The starting design is an antibody Fv that sits against a largely helical face of an Smr domain-containing protein. All structures and binding outcomes described here come from computation, not experiment.

Target: MSSHILDLHGYRHHEVDLAVENFIYLNQEEMPLTIICGNSEKMLSLVRIVLDRSNAEYYDGEGYEYGQIKVHRLI

Starting design: VH: EVQLQQSGAELVKPGASVKLSCKASGYTFTDKHMHWVKQRPGRGLEWIGRIYPENGITKYNEKFKSKATLTVDKPSSTAYMQLSSLTSEDSAVYYCARDNRSLKSILDYWGQGTTLTVSS VL: QAVVTQESALTTSPGETVTLTCRSSTGAVTTANYANWVQEKPDHLFTGLIGGTSNRLPGVPARFSGSLIGNKAALTITGAQTEDEAIYFCALLYNSLVVFGGGTKLTVL

Co-folded model of the target and the binder:
């Protein structure tokens, strides 16, 4: 697993908040970062909550990248 | 090579403020967060907060939000911590330390510490 | 508020293997906590040893290694040396906030 990818497969929903916030803090130098949420709209929404709170610039993956969120910048 | 040179010891009276400095050299100052840490004998280490010199954004330990203010001066590659309304509980050694996020290190290189004594 | 707990003191001998541990009050320590280890030697000399659970920092002797063991972060010194006598702190990351353990005084006799 590279330092620019966080794969949330197997994470329980209550673990996501800490993991995402720690990941984006410690891996800022490796942006753009990829957060793999799988086919779970609930997981995507939990990740967006953390990213919004952190003032991150991010975009949803499309097509075969559905279920990924790409983080380009923190402000 | 990497050096964090902290300002000299301070003796101050209760109620005053003090501004401690940490001058960085040997790396690009704006690339790494600077953290501040408090050490009192027998009480271990307490994380005060950090600042990202590129944009001045800070994060604080809640315990220190009303006590400490972190700033930087980019041209001089210097980080500052101002401590306000000093009491004897603020007597400690204070360190600056930088992160190294490529190795996921929060505190890879440390300054030599500044001793603050608050005495009436 | 998370509490990070370490052994207060450990004693070892030159050439022995010793393991220091770092426990979180909130549950198992995982790679998501990005455990760090730092060493304090006399006259307030602090040096980072391990970042991100297991990443040995440049210049740190190979005898130092970091891992996760039994829901804790661990620092293992394989073949301890007399100069390893020091205080060792772990730090864990909680929502980008840093919490230090209480420190372990390692004596090498």
């Amino acid at each position: 697993m590279s330092s620019h990818i966080l794969d949330l497969h197997g994470y329980r929903h209550h673990e996501v908040d800490l993991a995402v916030e720690n990941f984006i803090y410690l891996n800022q130098e490796e942006m753009p970062l990829t957060i793999i949420c799988g086919n779970s709209e609930k997981m995507l929404s939990l990740v967006r909550i953390v990213l919004d709170r952190s003032n991150a610039e991010y975009y949803d993956g499309e097509g075969y990248e559905y279920g990924q969120i790409k983080v380009h910048r923190l402000i | 090579e990497v050096q964090l040179q902290q300002s000299g010891a301070e003796l101050v009276k209760p109620g005053a403020s003090v501004k401690l400095s940490c001058k960085a050299s040997g790396y690009t100052f704006t690339d790494k967060h600077m953290h501040w840490v408090k050490q009192r004998p027998g009480r271990g280490l307490e994380w005060i907060g950090r600042i990202y010199p590129e944009n001045g954004i800070t994060k604080y330990n809640e315990k220190f939000k009303s006590k400490a203010t972190l700033t930087v001066d980019k041209p001089s590659s210097t980080a500052y911590m101002q401590l306000s309304s000093l009491t004897s509980e603020d007597s400690a050694v204070y360190y600056c330390a930088r992160d190294n996020r490529s190795l996921k290190s929060i505190l890879d290189y440390w300054g030599q510490g500044t001793t603050l004594t608050v005495s009436s | 508020q998370a509490v990070v707990t370490q052994e207060s003191a450990l004693t070892t001998s030159p050439g022995e293997t010793v393991t220091l541990t770092c426990r979180s009050s909130t549950g198992a320590v995982t790679t998501a906590n990005y455990a760090n280890w730092v060493q304090e030697k006399p006259d307030h000399l602090f040096t980072g040893l391990i970042g991100g659970t297991s990443n040995r920092l440049p210049g740190v002797p190979a005898r130092f290694s970091g891992s996760l063991i039994g829901n804790k972060a661990a620092l293992t010194i394989t073949g301890a040396q007399t100069e390893d006598e020091a205080i060792y702190f772990c730090a864990l990351l909680y929502n980008s906030l840093v919490v230090f353990g209480g420190g372990t005084k390692l004596t090498v006799l």

Numbering is sequential along each chain, and residues without a heavy-chain or light-chain label belong to the target. The light-chain loops CDR-L1 and CDR-L3 follow the helix from Asp17 to Asn27, with several backbone hydrogen bonds to Asn22. Both chains surround Tyr25. Heavy-chain Lys59 forms a salt bridge with Glu21, while CDR-H3 reaches Glu29 and Glu30 in the loop beyond the helix. Each variant is made from, and compared with, the best design so far, called the baseline.

The first variant is heavy-chain His33→Tyr/His35→Met. The original His33 packs against Tyr25, and His35 hydrogen-bonds to it. The pair is predicted to diminish binding sharply, so the baseline stands. No reliable pose emerges. Methionine is a poor hydrogen-bond partner and tyrosine is bulkier than histidine, so either could disturb the fit around Tyr25.

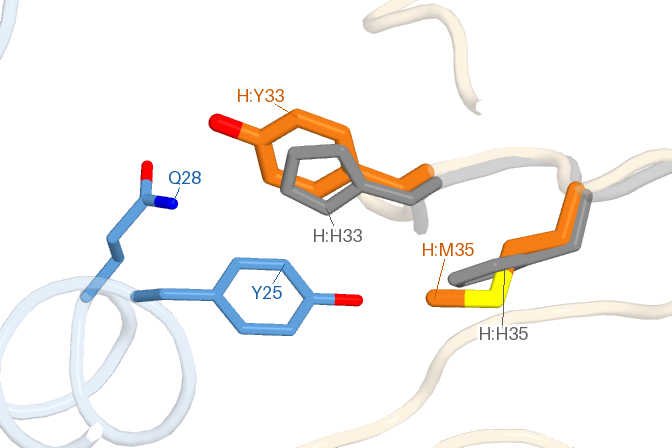
Heavy-chain His33→Tyr/His35→Met on the baseline pose, with old side chains gray, new ones orange, and target Tyr25 and Gln28 blue. These views use one predicted model apiece and draw its polar contacts as dashes; the text counts only contacts that most of the models share.

Next comes heavy-chain Tyr52→Leu/Lys104→Trp. Position 52 has no consistent contact, while the lysine hydrogen-bonds to Asn27 and forms a salt bridge with Glu30. Predicted affinity is higher, and both substitutions are carried forward. The tryptophan gives up the salt bridge but still hydrogen-bonds to Asn27, and packs against Met1, Ser2, Ser3, Leu26 and Asn27. Light-chain Tyr34 also gains contact with Met1. The broad indole ring plausibly buries more surface, although the new leucine, still without a steady partner, could contribute indirectly.

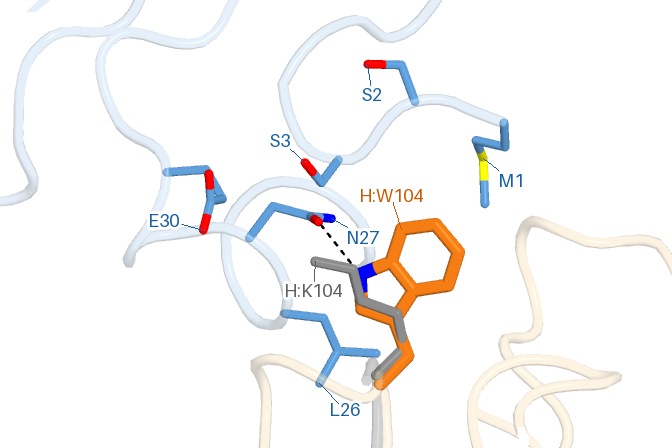
Heavy-chain Lys104→Trp with target Met1, Ser2, Ser3, Leu26, Asn27 and Glu30.

Heavy-chain Arg101→Gly/light-chain Leu93→Ile alters two neighbors of Leu26. The arginine also touches Gln28 and forms a salt bridge with Glu29; the leucine also packs against Asn22 and Tyr25. This variant is predicted to boost binding and becomes the baseline. The glycine only grazes Leu26, and the isoleucine loses that contact while keeping the others. However, heavy-chain Lys32 now pairs with Glu29, and heavy-chain Ile106 packs against Tyr25. The substituted residues' own contacts do not explain the gain, which may come from neighbors settling differently.

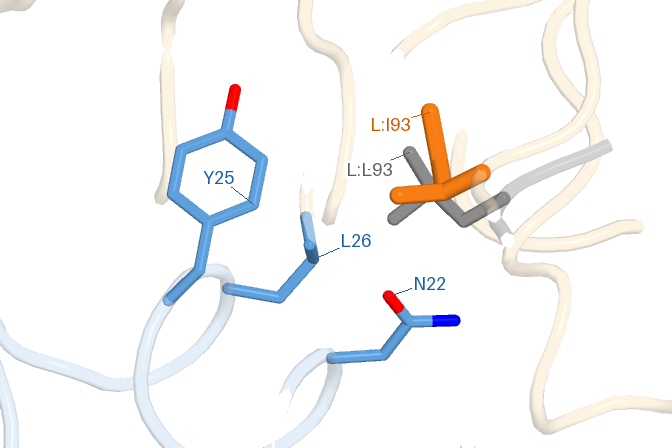
Light-chain Leu93→Ile with target Asn22, Tyr25 and Leu26.

In light-chain Tyr34→Gly/Ser96→Gly, the outgoing tyrosine packs against Asn22 and Leu26 and hydrogen-bonds to Asn27. The serine touches Tyr25 and makes a backbone hydrogen bond to Asn22. The change is predicted to be very harmful and is discarded. The model cannot place the antibody with confidence, perhaps because the glycines remove packing and loosen two loops that hold the helix.

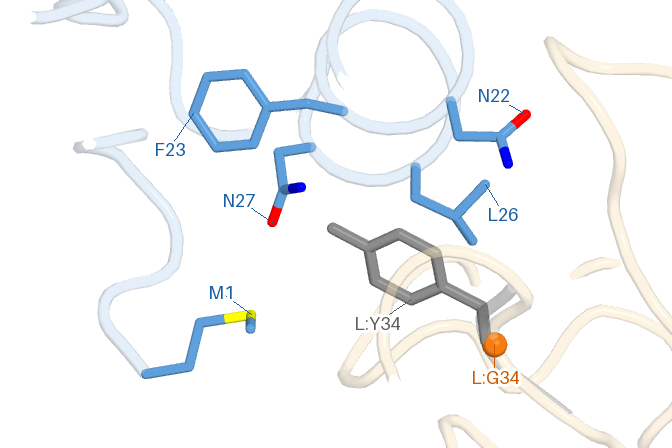
Light-chain Tyr34→Gly on the baseline pose, with target Asn22, Leu26 and Asn27.

Light-chain Tyr34→Trp/Asn95→Gln changes the same tyrosine along with an asparagine that hydrogen-bonds to Asp17 and Glu21, packs against Leu18, and binds Asn22 through its backbone. Predicted affinity is much lower, leaving the baseline unchanged. The pose is uncertain. Both replacements resemble the originals but are larger, suggesting that at least one position needs precise hydrogen-bond geometry.

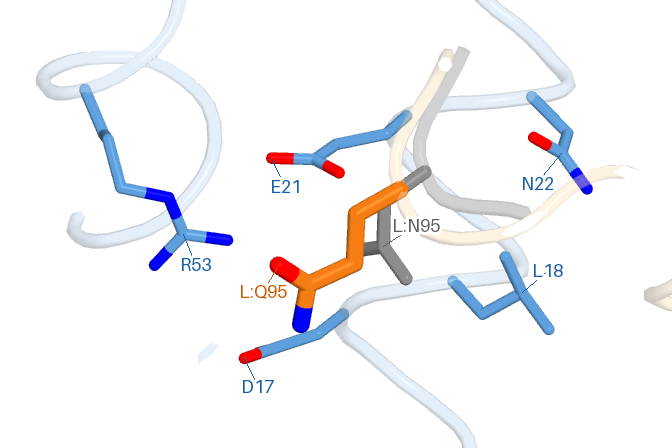
Light-chain Asn95→Gln with target Asp17, Leu18, Glu21 and Asn22.

Another variant combines heavy-chain Ser102→Lys/Leu103→Asn with light-chain Ile93→Leu, a reversion. The serine brushes Glu29, position 103 has no regular partner, and the isoleucine contacts Asn22 and Tyr25. The combination is predicted to stabilize the complex, and all three substitutions enter the baseline. The lysine forms a salt bridge with Glu30, and the restored leucine reaches Leu26 again. The asparagine makes no steady contact, and heavy-chain Ile106 loses its packing against Tyr25. Charge pairing and better coverage of Leu26 may both help, but their effects cannot be separated.

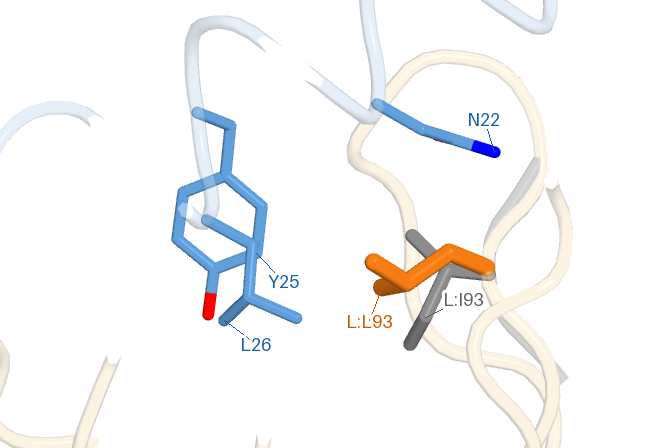
Light-chain Ile93→Leu with target Asn22, Tyr25 and Leu26.

Heavy-chain Asn100→Arg/Trp104→Tyr/Ser105→Met reworks CDR-H3. The asparagine and serine lightly touch Glu29 and Leu26, respectively; the tryptophan covers Met1, Ser3 and Leu26 and hydrogen-bonds to Asn27. A large drop in binding is predicted, and the variant is set aside. No dependable pose is found. Tyrosine may not reproduce the indole's fit, or the two longer side chains may crowd the loop.

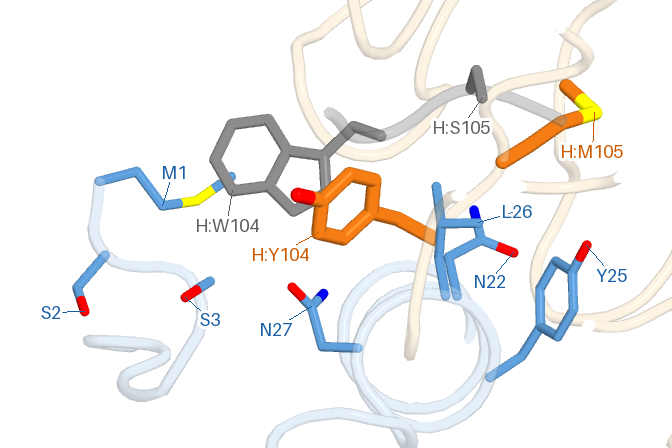
Heavy-chain Trp104→Tyr/Ser105→Met on the baseline pose, with target Met1, Ser3, Leu26 and Asn27.

Heavy-chain Trp104→Thr/light-chain Tyr34→His replaces two aromatic residues that each pack against Leu26 and hydrogen-bond to Asn27. This is predicted to destabilize the complex severely, so neither substitution is kept. The antibody has no well-defined placement. Both replacements can form hydrogen bonds, but they may be too short to span the same surface.

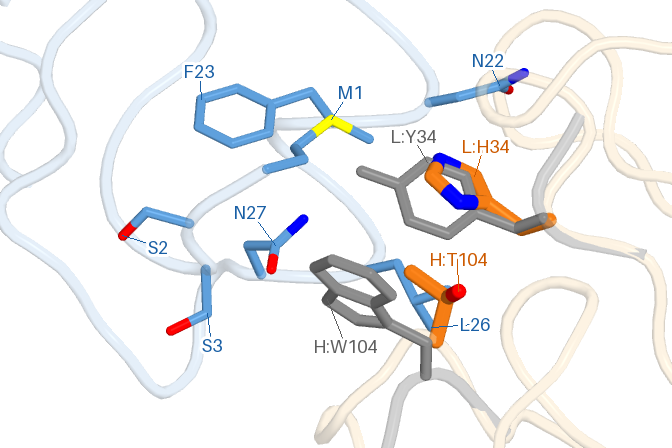
Heavy-chain Trp104→Thr/light-chain Tyr34→His on the baseline pose, with target Asn22, Leu26 and Asn27.

Now consider heavy-chain Ile106→Gly with light-chain Leu93→Asp/Tyr94→Phe. The isoleucine skims Tyr25, the leucine lies against Asn22, Tyr25 and Leu26, and the tyrosine rests on Leu18. Predicted affinity falls steeply, and the baseline holds. With no trustworthy pose the cause is unclear, though burying aspartate's charge against Tyr25 and Leu26 would probably be costly.

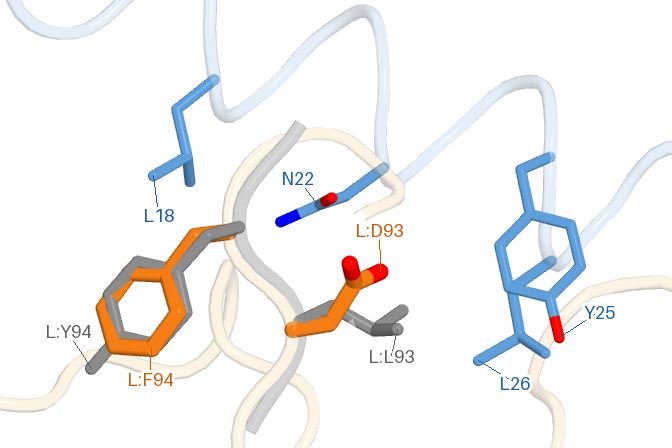
Light-chain Leu93→Asp/Tyr94→Phe on the baseline pose, with target Leu18, Asn22, Tyr25 and Leu26.

Heavy-chain Arg50→Pro/Ile57→Val moves to CDR-H2, where the arginine packs against Tyr25 and the isoleucine has only marginal contact with Leu74 and Ile75. The pair is predicted to be strongly harmful and is dropped. The binding mode is unresolved. Proline cannot match arginine's reach toward Tyr25 and might also distort the backbone.

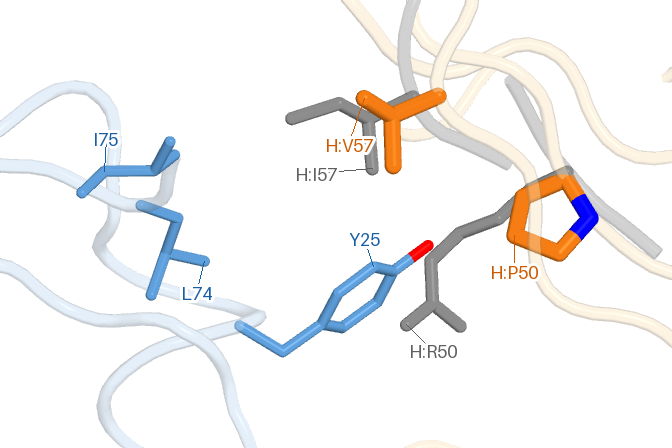
Heavy-chain Arg50→Pro/Ile57→Val with target Tyr25, Leu74 and Ile75.

In light-chain Thr31→Ile/Tyr34→Trp/Asn95→Tyr, the old threonine grazes Met1, the tyrosine contacts Asn22, Leu26 and Asn27, and the asparagine hydrogen-bonds to Asp17 and Glu21. These changes are predicted to diminish binding greatly and are not retained. Again the pose is unreliable. Larger rings may not fit along the helix, and one at position 95 is unlikely to preserve asparagine's compact hydrogen-bond network.

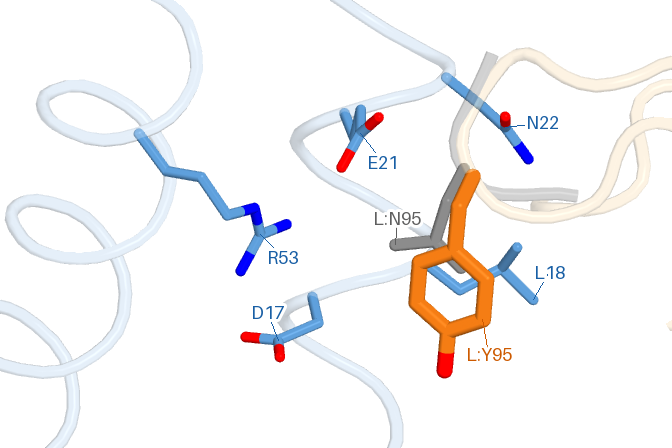
Light-chain Asn95→Tyr with target Asp17, Leu18, Glu21 and Asn22.

Heavy-chain Arg50→Val/Ile57→Leu revisits the arginine against Tyr25 and the isoleucine near Leu74 and Ile75. The baseline stays, because predicted affinity is far lower. No convincing pose results. Like proline, valine is short and uncharged, which suggests that arginine's length or charge matters, although position 57 changes in both variants.

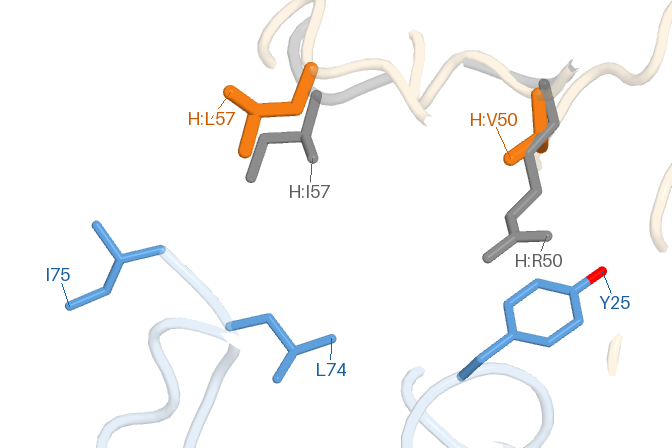
Heavy-chain Arg50→Val/Ile57→Leu on the baseline pose, with target Tyr25, Leu74 and Ile75.

Heavy-chain Trp104→Ile/light-chain Asn33→Val exchanges the tryptophan spanning Met1, Ser3, Leu26 and Asn27, and an asparagine that just reaches Leu18 and Asn22. The variant is predicted to destabilize the complex greatly and is rejected. The valine packs against Leu18, but the isoleucine only brushes Leu26 and Asn27, and heavy-chain Lys102 loses its salt bridge with Glu30. Hydrophobicity alone therefore seems insufficient at position 104, where indole supplies both breadth and a hydrogen-bond donor.

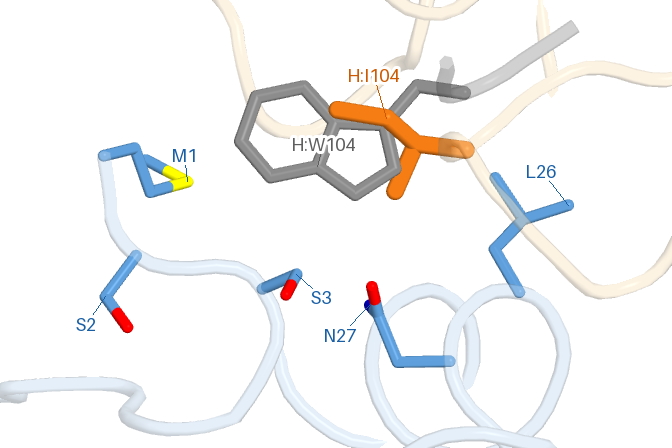
Heavy-chain Trp104→Ile with target Met1, Ser3, Leu26 and Asn27.

Heavy-chain Ile106→Asn is combined with light-chain Thr31→Ile/Tyr34→Trp. The original isoleucine and threonine touch Tyr25 and Met1 only faintly, while the tyrosine contacts Asn22, Leu26 and Asn27. The set is predicted to be highly harmful, and the baseline remains. The pose is poorly determined. Tryptophan at position 34 has now accompanied large losses with different partners, making it a suspect, though it is never tested alone.

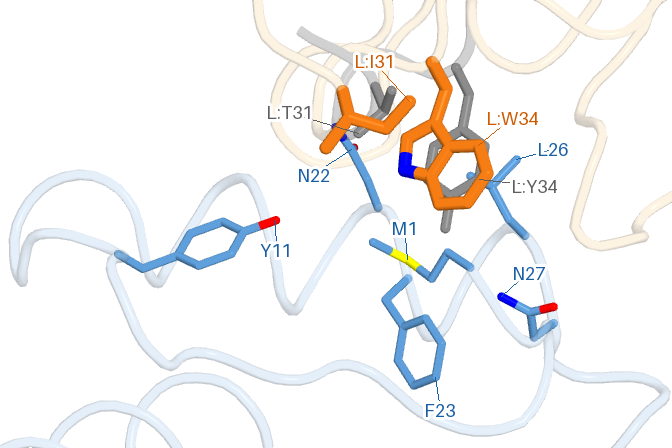
Light-chain Thr31→Ile/Tyr34→Trp with target Met1, Asn22, Leu26 and Asn27.

Heavy-chain Leu52→Thr/light-chain Leu93→Asn replaces one leucine that skims Gln28 and another that packs against Asn22, Tyr25 and Leu26. Predicted affinity is much lower, so both leucines stay. The model offers no secure pose. Because neutral asparagine and charged aspartate both accompany losses at position 93, whereas isoleucine is tolerated, the site probably needs a nonpolar side chain.

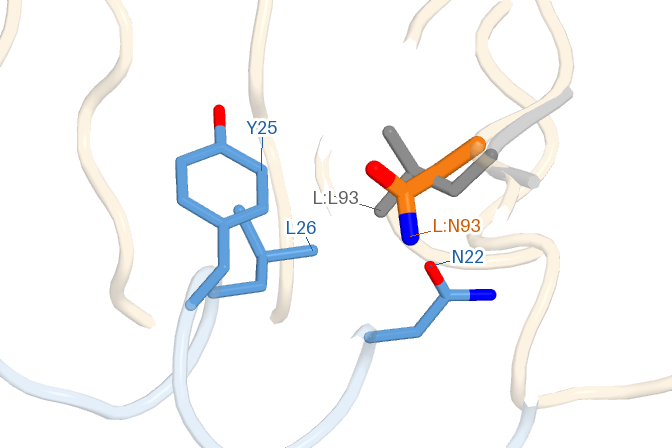
Light-chain Leu93→Asn on the baseline pose, with target Asn22, Tyr25 and Leu26.

The best design overall carries heavy-chain Tyr52→Leu/Arg101→Gly/Ser102→Lys/Leu103→Asn/Lys104→Trp and the original light chain. Its interface is modelled with confidence, and its predicted affinity is far higher than the starting design's.

Final design: VH: EVQLQQSGAELVKPGASVKLSCKASGYTFTDKHMHWVKQRPGRGLEWIGRILPENGITKYNEKFKSKATLTVDKPSSTAYMQLSSLTSEDSAVYYCARDNGKNWSILDYWGQGTTLTVSS VL: QAVVTQESALTTSPGETVTLTCRSSTGAVTTANYANWVQEKPDHLFTGLIGGTSNRLPGVPARFSGSLIGNKAALTITGAQTEDEAIYFCALLYNSLVVFGGGTKLTVL

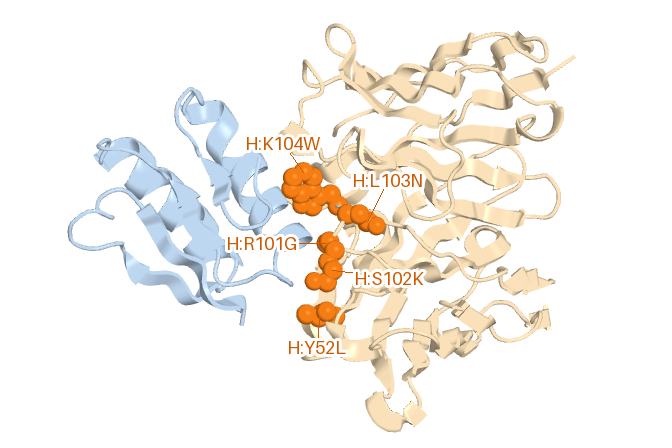
The final complex, with the target pale blue, the antibody pale orange, and side chains that differ from the start as orange spheres.

For this target, the predictions favor a close fit along the helix. Asn22 takes backbone hydrogen bonds from light-chain Ala32, Leu93, Asn95 and Ser96. Tyr25 is enclosed by heavy-chain His33 and Arg50, with hydrogen bonds from heavy-chain His35 and Asp99. Light-chain position 93 suits a branched nonpolar side chain, and position 95 a compact amide facing Asp17 and Glu21. Leu26 and Asn27 favor large aromatics that also hydrogen-bond: light-chain Tyr34 and heavy-chain Trp104, the latter extending to the target's N-terminus. Heavy-chain lysines 59, 32 and 102 complement Glu21, Glu29 and Glu30, respectively.

The predictions argue against shrinking heavy-chain Trp104 or Arg50, replacing the two heavy-chain histidines together, changing light-chain Tyr34, enlarging light-chain Asn95, or making light-chain position 93 polar. Since every variant changes several residues, these preferences are inferences from combinations.